User: How does this starting antibody Fv sit on its target, a DUF2218 domain-containing protein from a Solirubrobacterales bacterium?

Target: MTQITSRAEVTTDKPVAYMRQLCKHFGHKVDASFGDDTGYMQFDFGRCDLHANNGTLTLDVSAADAESHVRMERVIGSHLERFGRRDELSVAWQG

Starting design: VH: EVQLVESGGGLVQPGGSLRLSCAASGFTFSSYGMSWVRQAPGKGLEWVSLILTSGRTYYADSVKGRFIISRDNSKNTLYLQMNSLRAEDTAVYYCARENKYWAFDVWGQGTTVTVSS VL: DIQLTQSPSFLSASVGDRVTITCRASQGIIDGLAWYQQKPGKAPKLLIYGDTNLQSGVPSRFSGSGSGTEFKLTISSLQPEDFATYYCQQVLYQPEYTFGQGTRLEIK

Structure prediction before any mutation:
């Protein structure tokens, strides 16, 4: 099965903190975990892999079909933008 | 050694102006968000203003329109321009460095502002 | 606007006691709660950030716990230097920063 993928690169001086916040938020509902600078969230309809680098939080979403892929982008993007409203985080998907 | 040192406090009449400075040393100043936090005599802590590494600023409602936070990264200095001062602005003013989790991990010793007739 | 209410406002305890201070938030918080210690005439000192993470240099007798709307700072065995005022703080939502009203911990 071909996965539909996209990536967002979010500039922030707090990439680990926002990654942790996302994984903790969704960890009540889905398989989600994080280490020092990487994490993941496994939904029924898709997956997000997270990478916290110096000054950047990278979000890699994947799903089996277009509807699920759009849902992944919307769910992950909207939550990060809400958590990062103070920092004016904007999630733009490429891909 | 990581250090923040405030200066510029003093006695001022209501309606007056005062400029606080905070000198930073021992860290890359431009990589951190910075805040002013105040504490009125015998009272708790009150957040006043924040300036992000991007230069974006935020203010508590109680000071919005009267106070201006700024930074000069070339001088490792944070500023607070306080205008239209009121008696309720009387406090010790601390500058504080935001850590990588939004908390304040380094504080100055504070500078006292007294607004009195 | 997130309101933080600490309880108790005042606590008297003896050296060696286990002490717990509670901070309640008007809305749920994720990784945005911090705890500070302040002694008279001194600046606050960060103890706990991200709800449960111990700041470097803070003794392991301090711990943070809780989630959602209820958070606790625990001192497992009170030492003479722990008598101070303690503040919780919400640090990442709109409004950006809110402090609790403080809890004064004094020697019995």
């Amino acid at each position: 099965m071909t996965q539909i993928t996209s990536r967002a690169e979010v500039t922030t001086d707090k990439p680990v903190a926002y990654m942790r916040q996302l994984c903790k938020h969704f960890g009540h509902k889905v398989d989600a975990s994080f280490g020092d600078d990487t994490g993941y969230m496994q939904f029924d309809f898709g997956r997000c892999d997270l990478h916290a680098n110096n000054g950047t939080l990278t979000l890699d979403v994947s799903a089996a079909d277009a509807e699920s892929h759009v849902r992944m982008e919307r769910v992950i993007g909207s939550h990060l933008e809400r958590f990062g409203r103070r920092d004016e985080l904007s999630v733009a998907w490429q891909g | 050694e990581v250090q923040l040192v405030e200066s510029g406090g003093g006695l001022v009449q209501p309606g007056g102006s005062l400029r606080l400075s905070c000198a930073a040393s021992g860290f890359t100043f431009s990589s951190y968000g910075m805040s002013w936090v105040r504490q009125a005599p015998g009272k708790g802590l009150e957040w006043v203003s924040l300036i992000l590494t991007s230069g974006r600023t935020y203010y508590a409602d109680s000071v919005k329109g009267r106070f201006i936070i700024s930074r000069d990264n070339s001088k490792n200095t944070l500023y607070l321009q306080m205008n239209s001062l009121r008696a309720e602005d009387t406090a010790v003013y601390y500058c504080a460095r935001e850590n990588k989790y939004w908390a304040f991990d380094v504080w100055g010793q504070g500078t006292t502002v007294t607004v009195s007739s | 606007d997130i309101q933080l209410t600490q309880s108790p406002s005042f606590l008297s305890a003896s050296v060696g006691d286990r002490v717990t201070i509670t901070c309640r938030a008007s809305q749920g918080i994720i990784d945005g709660l911090a705890w500070y210690q302040q002694k008279p005439g001194k600046a606050p000192k960060l103890l706990i950030y991200g709800d449960t993470n111990l700041q470097s240099g803070v003794p392991s007798r301090f711990s943070g716990s809780g989630s959602g709307t209820e958070f606790k700072l625990t001192i497992s065995s009170l030492q003479p230097e722990d008598f101070a005022t303690y503040y919780c703080q919400q640090v990442l939502y709109q409004p950006e920063y809110t402090f609790g009203q403080g809890t004064r911990l004094e020697i019995k």

Advisor: It sits on a mostly helical patch. With each chain numbered sequentially, target Arg86 lies against heavy Leu50, Leu52 and Tyr58 and hydrogen-bonds to light Tyr97. Heavy Glu98 forms salt bridges to target Lys14 and Arg86, while heavy Tyr101 and Trp102 together cover target Lys14, Ala17, Tyr18 and Arg20. Light Ile30 and Asp31 meet the target helix around Lys24.

All structures and binding effects here are computed, and would need experiments to confirm them. Each design is compared with the reference, the best design so far.

User: What does light Ile30→Tyr do?

Advisor: It is expected to reduce affinity sharply. The isoleucine rests against target Gln21, Lys24 and His25, and its backbone hydrogen-bonds to that glutamine. With tyrosine, the complex cannot be modelled reliably, so poor room for the ring is only a possible explanation.

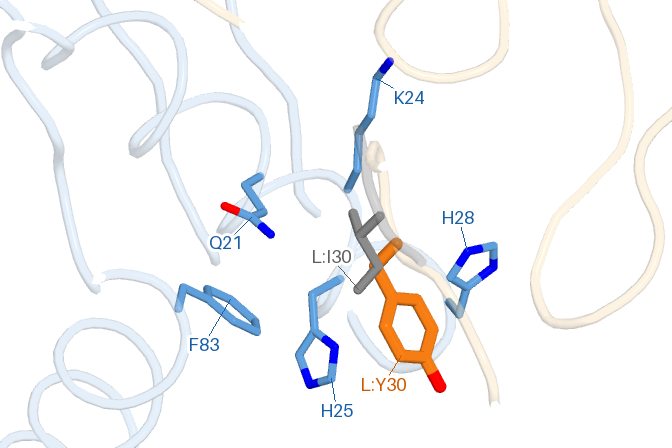
Light Ile30→Tyr is shown with the old side chain gray, the new one orange, and target Gln21, Lys24, His25, His28 and Phe83 blue. Dashes in these pictures mark polar contacts in a single prediction; the text counts only contacts that most of the models share.

User: And heavy Leu50→Tyr/light Ile30→Asn/light Tyr93→Val?

Advisor: This combination is expected to reduce affinity. Heavy Tyr50 still lies against target Arg86, but light Asn30 only grazes target Gln21 and Lys24, and light Val93 loses a faint contact with target Phe83. Looser light-chain packing may be responsible, though no mutation is isolated.

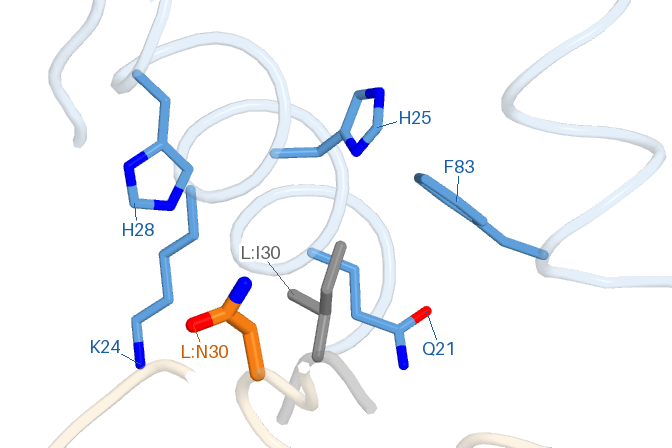
Light Ile30→Asn appears beside target Gln21, Lys24, His25, His28 and Phe83.

User: What about heavy Lys100→His/light Ile29→Ser/light Asp31→Tyr?

Advisor: Together they are expected to enhance affinity, and this design becomes the reference. Where lysine only brushed the surface, heavy His100 contacts target Asp13 and Lys14, hydrogen-bonding to the aspartate's side chain and backbone. Light Tyr31 trades salt bridges with target Arg20 and Lys24 for packing against target Gln21 and a hydrogen bond to the target Phe83 backbone. Light position 29 makes no lasting contact either way. A closer fit may outweigh the lost charge pairs, but the credit belongs to the set.

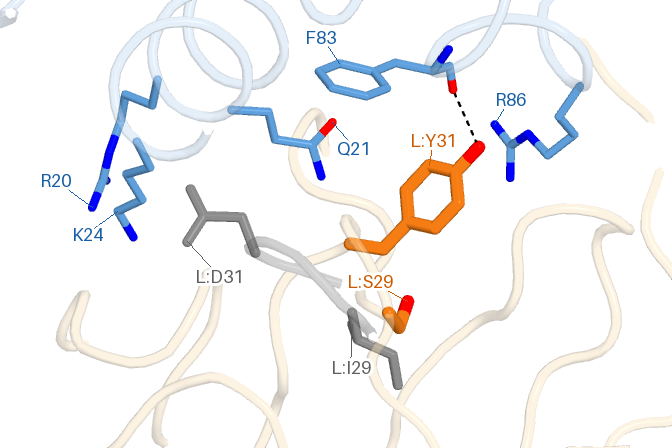
Light Asp31→Tyr/light Ile29→Ser is drawn with target Arg20, Gln21, Lys24, Phe83 and Arg86.

User: How does heavy His100→Asp fare?

Advisor: Aspartate is expected to reduce affinity. Both hydrogen bonds to target Asp13 disappear, leaving only glancing contacts, and light Ile30 and Tyr31 also lose hydrogen bonds. Repulsion between the new carboxylate and target Asp13 is a plausible cause.

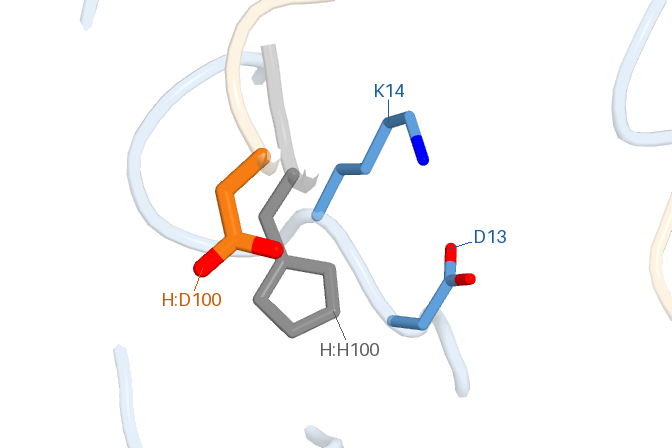
Heavy His100→Asp is shown near target Asp13 and Lys14.

User: What happens with heavy Leu52→Asp/light Ile30→Tyr/light Tyr93→Gly?

Advisor: These mutations are expected to reduce affinity greatly. In the reference, heavy Leu52 contacts target Arg86, light Ile30 contacts target Gln21 and Phe83, and light Tyr93 leans on and hydrogen-bonds to target Arg85. The new design has no dependable placement to compare. Light Ile30→Tyr was unfavorable alone, so it may contribute here.

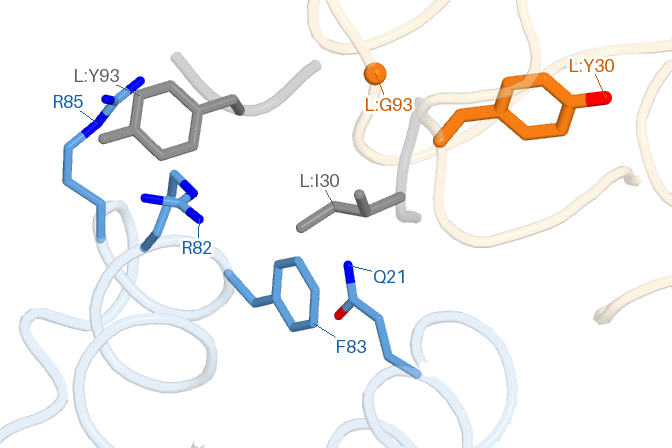
Light Ile30→Tyr/light Tyr93→Gly appears with target Gln21, Arg82, Phe83 and Arg85.

User: And light Leu92→Phe?

Advisor: Phenylalanine is expected to enhance affinity, so it joins the reference. Neither residue touches the target consistently in this comparison, and light Ile30 and Tyr31 lose their contacts with target Phe83. The contacts do not explain the gain.

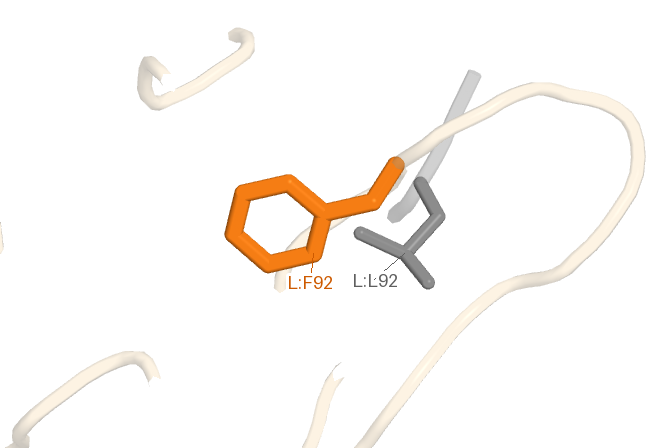
Light Leu92→Phe is shown with no target residue close enough to draw.

User: What does heavy Tyr101→Trp do?

Advisor: Affinity is expected to stay about the same, and the reference keeps tyrosine. Both rings cover target Val16 and Ala17, and tryptophan also reaches target Arg20. Hydrogen bonds appear elsewhere too, yet the added contacts bring no clear predicted benefit.

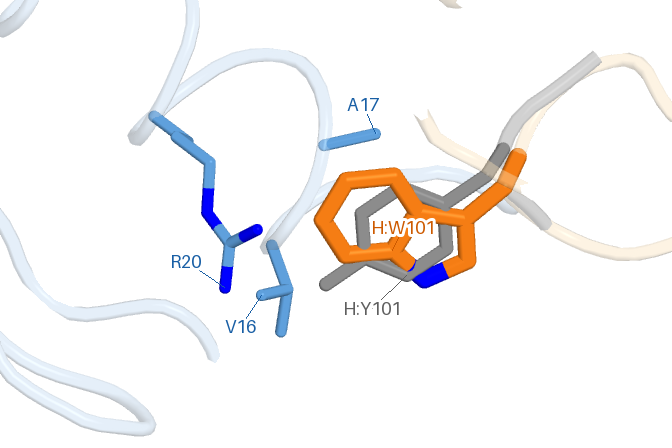
Heavy Tyr101→Trp is drawn beside target Val16, Ala17 and Arg20.

User: And heavy Tyr101→Leu?

Advisor: That mutation is expected to reduce affinity. Leucine touches the same target residues as tryptophan, but heavy His100 loses its hydrogen bonds to target Asp13, and heavy Leu50 leaves target Arg86. An aromatic ring here may help position the neighboring interface.

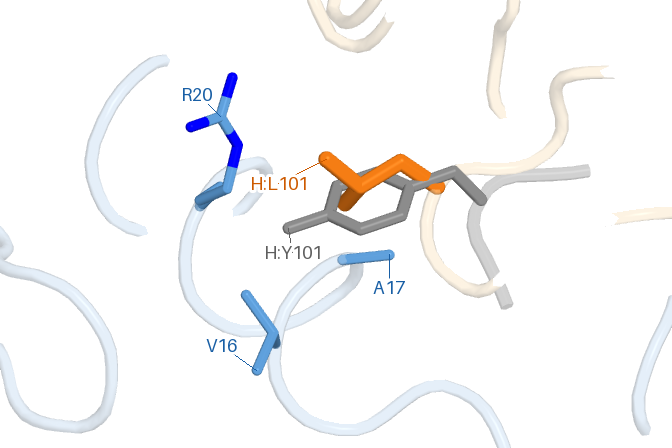
Heavy Tyr101→Leu appears with target Val16, Ala17 and Arg20.

User: How about heavy Arg56→Lys?

Advisor: The swap is expected to leave affinity essentially unchanged, so arginine stays. Either side chain lies against target Glu88, which also gains a hydrogen bond from heavy Ser54 in this design. Both long, positive residues seem to suit that acidic neighbor.

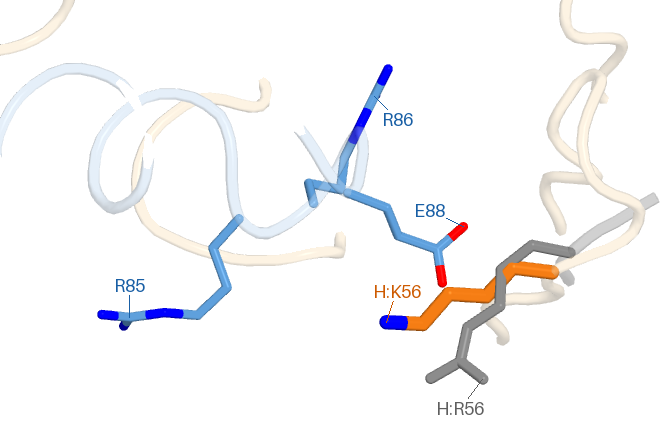
Heavy Arg56→Lys is shown with target Arg85, Arg86 and Glu88.

User: What comes of light Tyr31→Glu?

Advisor: Glutamate is expected to reduce affinity. Tyrosine sits against target Gln21, whereas glutamate hardly reaches it. A flexible, charged side chain probably cannot replace the ring's broad packing surface.

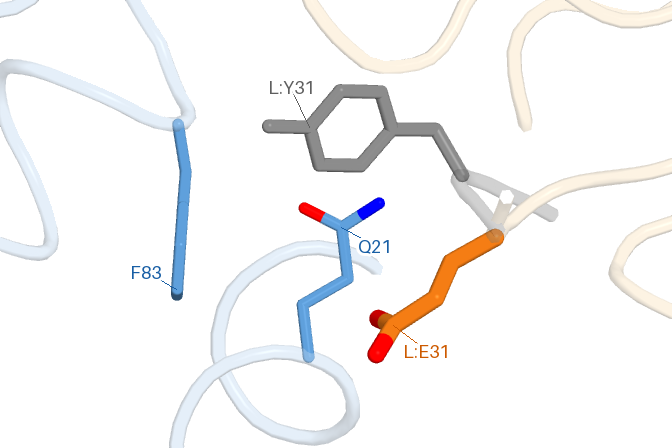
Light Tyr31→Glu is drawn near target Gln21 and Phe83.

User: What about heavy Tyr58→Phe?

Advisor: This is expected to enhance affinity and is carried into the reference. Removing the hydroxyl costs a hydrogen bond to the target Arg86 backbone but preserves the ring's packing. Heavy Arg56 now bonds to the backbones of target Arg85 and Arg86, perhaps using the space the hydroxyl vacates. Elsewhere, the light Tyr31 backbone gains a hydrogen bond to target Gln21, while heavy His100 holds target Asp13 only by its backbone.

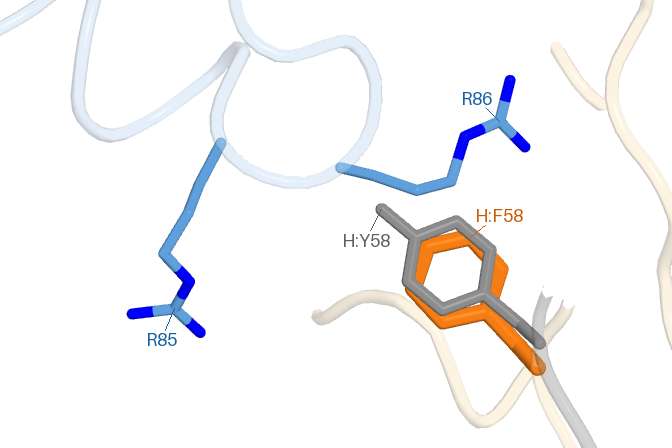
Heavy Tyr58→Phe appears beside target Arg85 and Arg86.

User: How does light Phe92→Asn fare?

Advisor: It is expected to reduce affinity. In the current reference, the phenylalanine nestles against target Gln21 and Phe83, while asparagine makes no lasting contact. Heavy Trp102 and light Tyr31 also lose contacts around target Gln21, although heavy His100 regains some of its own. The small polar residue probably leaves this area underpacked.

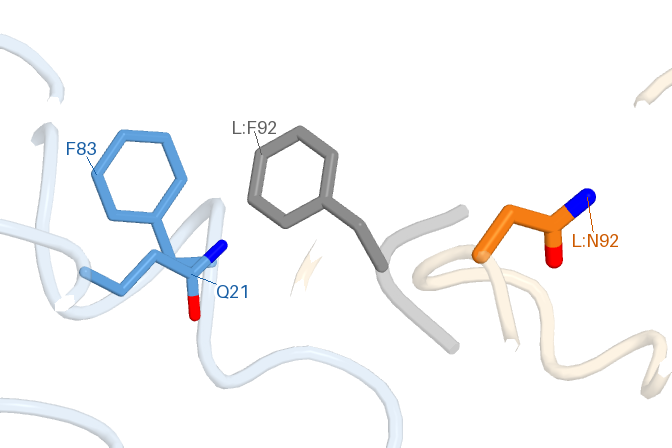
Light Phe92→Asn is shown with target Gln21 and Phe83.

User: And heavy Glu98→Leu/heavy Asn99→Asp/light Phe92→Tyr?

Advisor: The set is expected to reduce affinity severely. No reliable binding arrangement emerges. Leucine cannot reproduce the heavy Glu98 salt bridges to target Lys14 and Arg86, a likely cost. However, heavy Asn99 skims target Lys14 and light Phe92 contacts target Gln21 and Phe83, so those mutations may also matter.

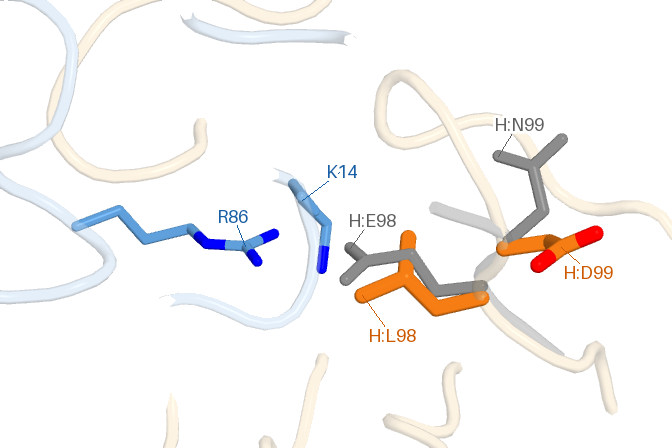
Heavy Glu98→Leu/heavy Asn99→Asp is laid onto the reference pose beside target Lys14 and Arg86.

User: What does heavy Glu98→Tyr do?

Advisor: On its own, it is expected to reduce affinity sharply. Again the design cannot be placed with confidence. Glutamate pairs with both target Lys14 and Arg86, so tyrosine presumably removes needed charge compensation, and its bulk may add to the problem.

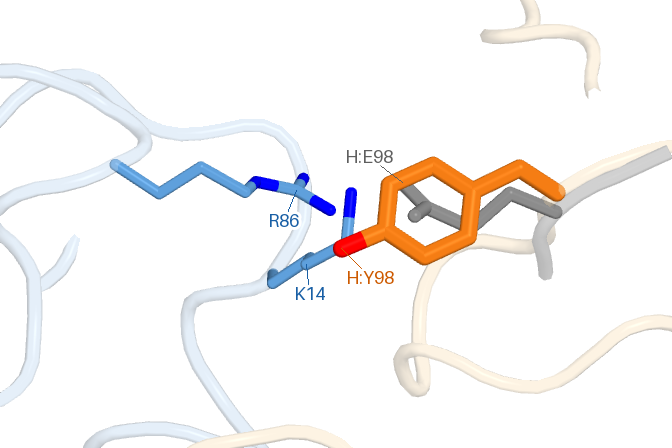
Heavy Glu98→Tyr is overlaid on the reference pose with target Lys14 and Arg86.

User: What about light Tyr31→His?

Advisor: Histidine is expected to reduce affinity. The reference tyrosine now spans target Gln21, Lys24 and His25, hydrogen-bonding to target His25 and, through its backbone, to target Gln21. Histidine only grazes that glutamine, suggesting that the smaller ring lacks the reach.

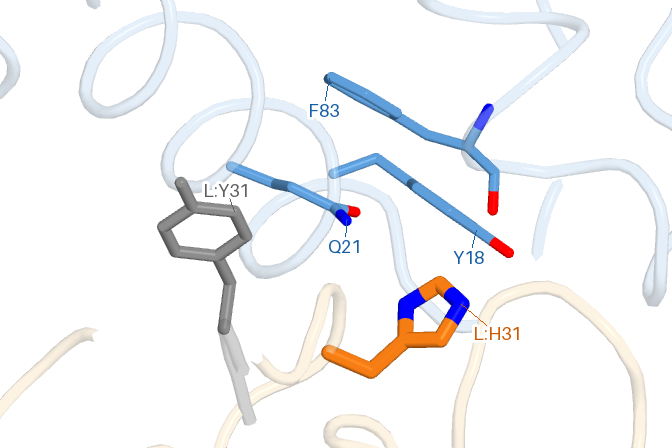
Light Tyr31→His is shown with target Tyr18, Gln21 and Phe83, the reference binder laid onto the new pose.

User: Which design is best overall?

Advisor: It carries heavy Tyr58→Phe/heavy Lys100→His/light Ile29→Ser/light Asp31→Tyr/light Leu92→Phe. Together these are expected to enhance affinity greatly over the start, and the interface is predicted with confidence.

Final design: VH: EVQLVESGGGLVQPGGSLRLSCAASGFTFSSYGMSWVRQAPGKGLEWVSLILTSGRTFYADSVKGRFIISRDNSKNTLYLQMNSLRAEDTAVYYCARENHYWAFDVWGQGTTVTVSS VL: DIQLTQSPSFLSASVGDRVTITCRASQGSIYGLAWYQQKPGKAPKLLIYGDTNLQSGVPSRFSGSGSGTEFKLTISSLQPEDFATYYCQQVFYQPEYTFGQGTRLEIK

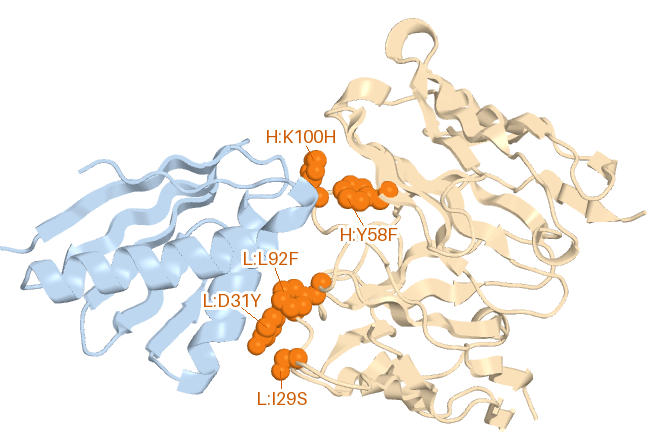
The whole final complex shows the target in pale blue, the binder in pale orange, and side chains that differ from the start as orange spheres.

User: What does this target want from a binder?

Advisor: The predictions favor glutamate at heavy 98, pairing with target Lys14 and Arg86. Heavy Leu50, Leu52 and Phe58 surround that arginine with nonpolar surface, phenylalanine being preferred to tyrosine. Heavy 56 accepts arginine or lysine, at least alongside heavy Tyr58.

Along the target helix, they favor aromatic packing: tyrosine or tryptophan at heavy 101, tyrosine at light 31 and phenylalanine at light 92. Heavy Trp102 contacts this area broadly but is untested, and histidine at heavy 100 suits nearby target Asp13.

They argue against losing the acid at heavy 98, and against aspartate at heavy 100, leucine at heavy 101, tyrosine at light 30, glutamate or histidine at light 31, and asparagine at light 92.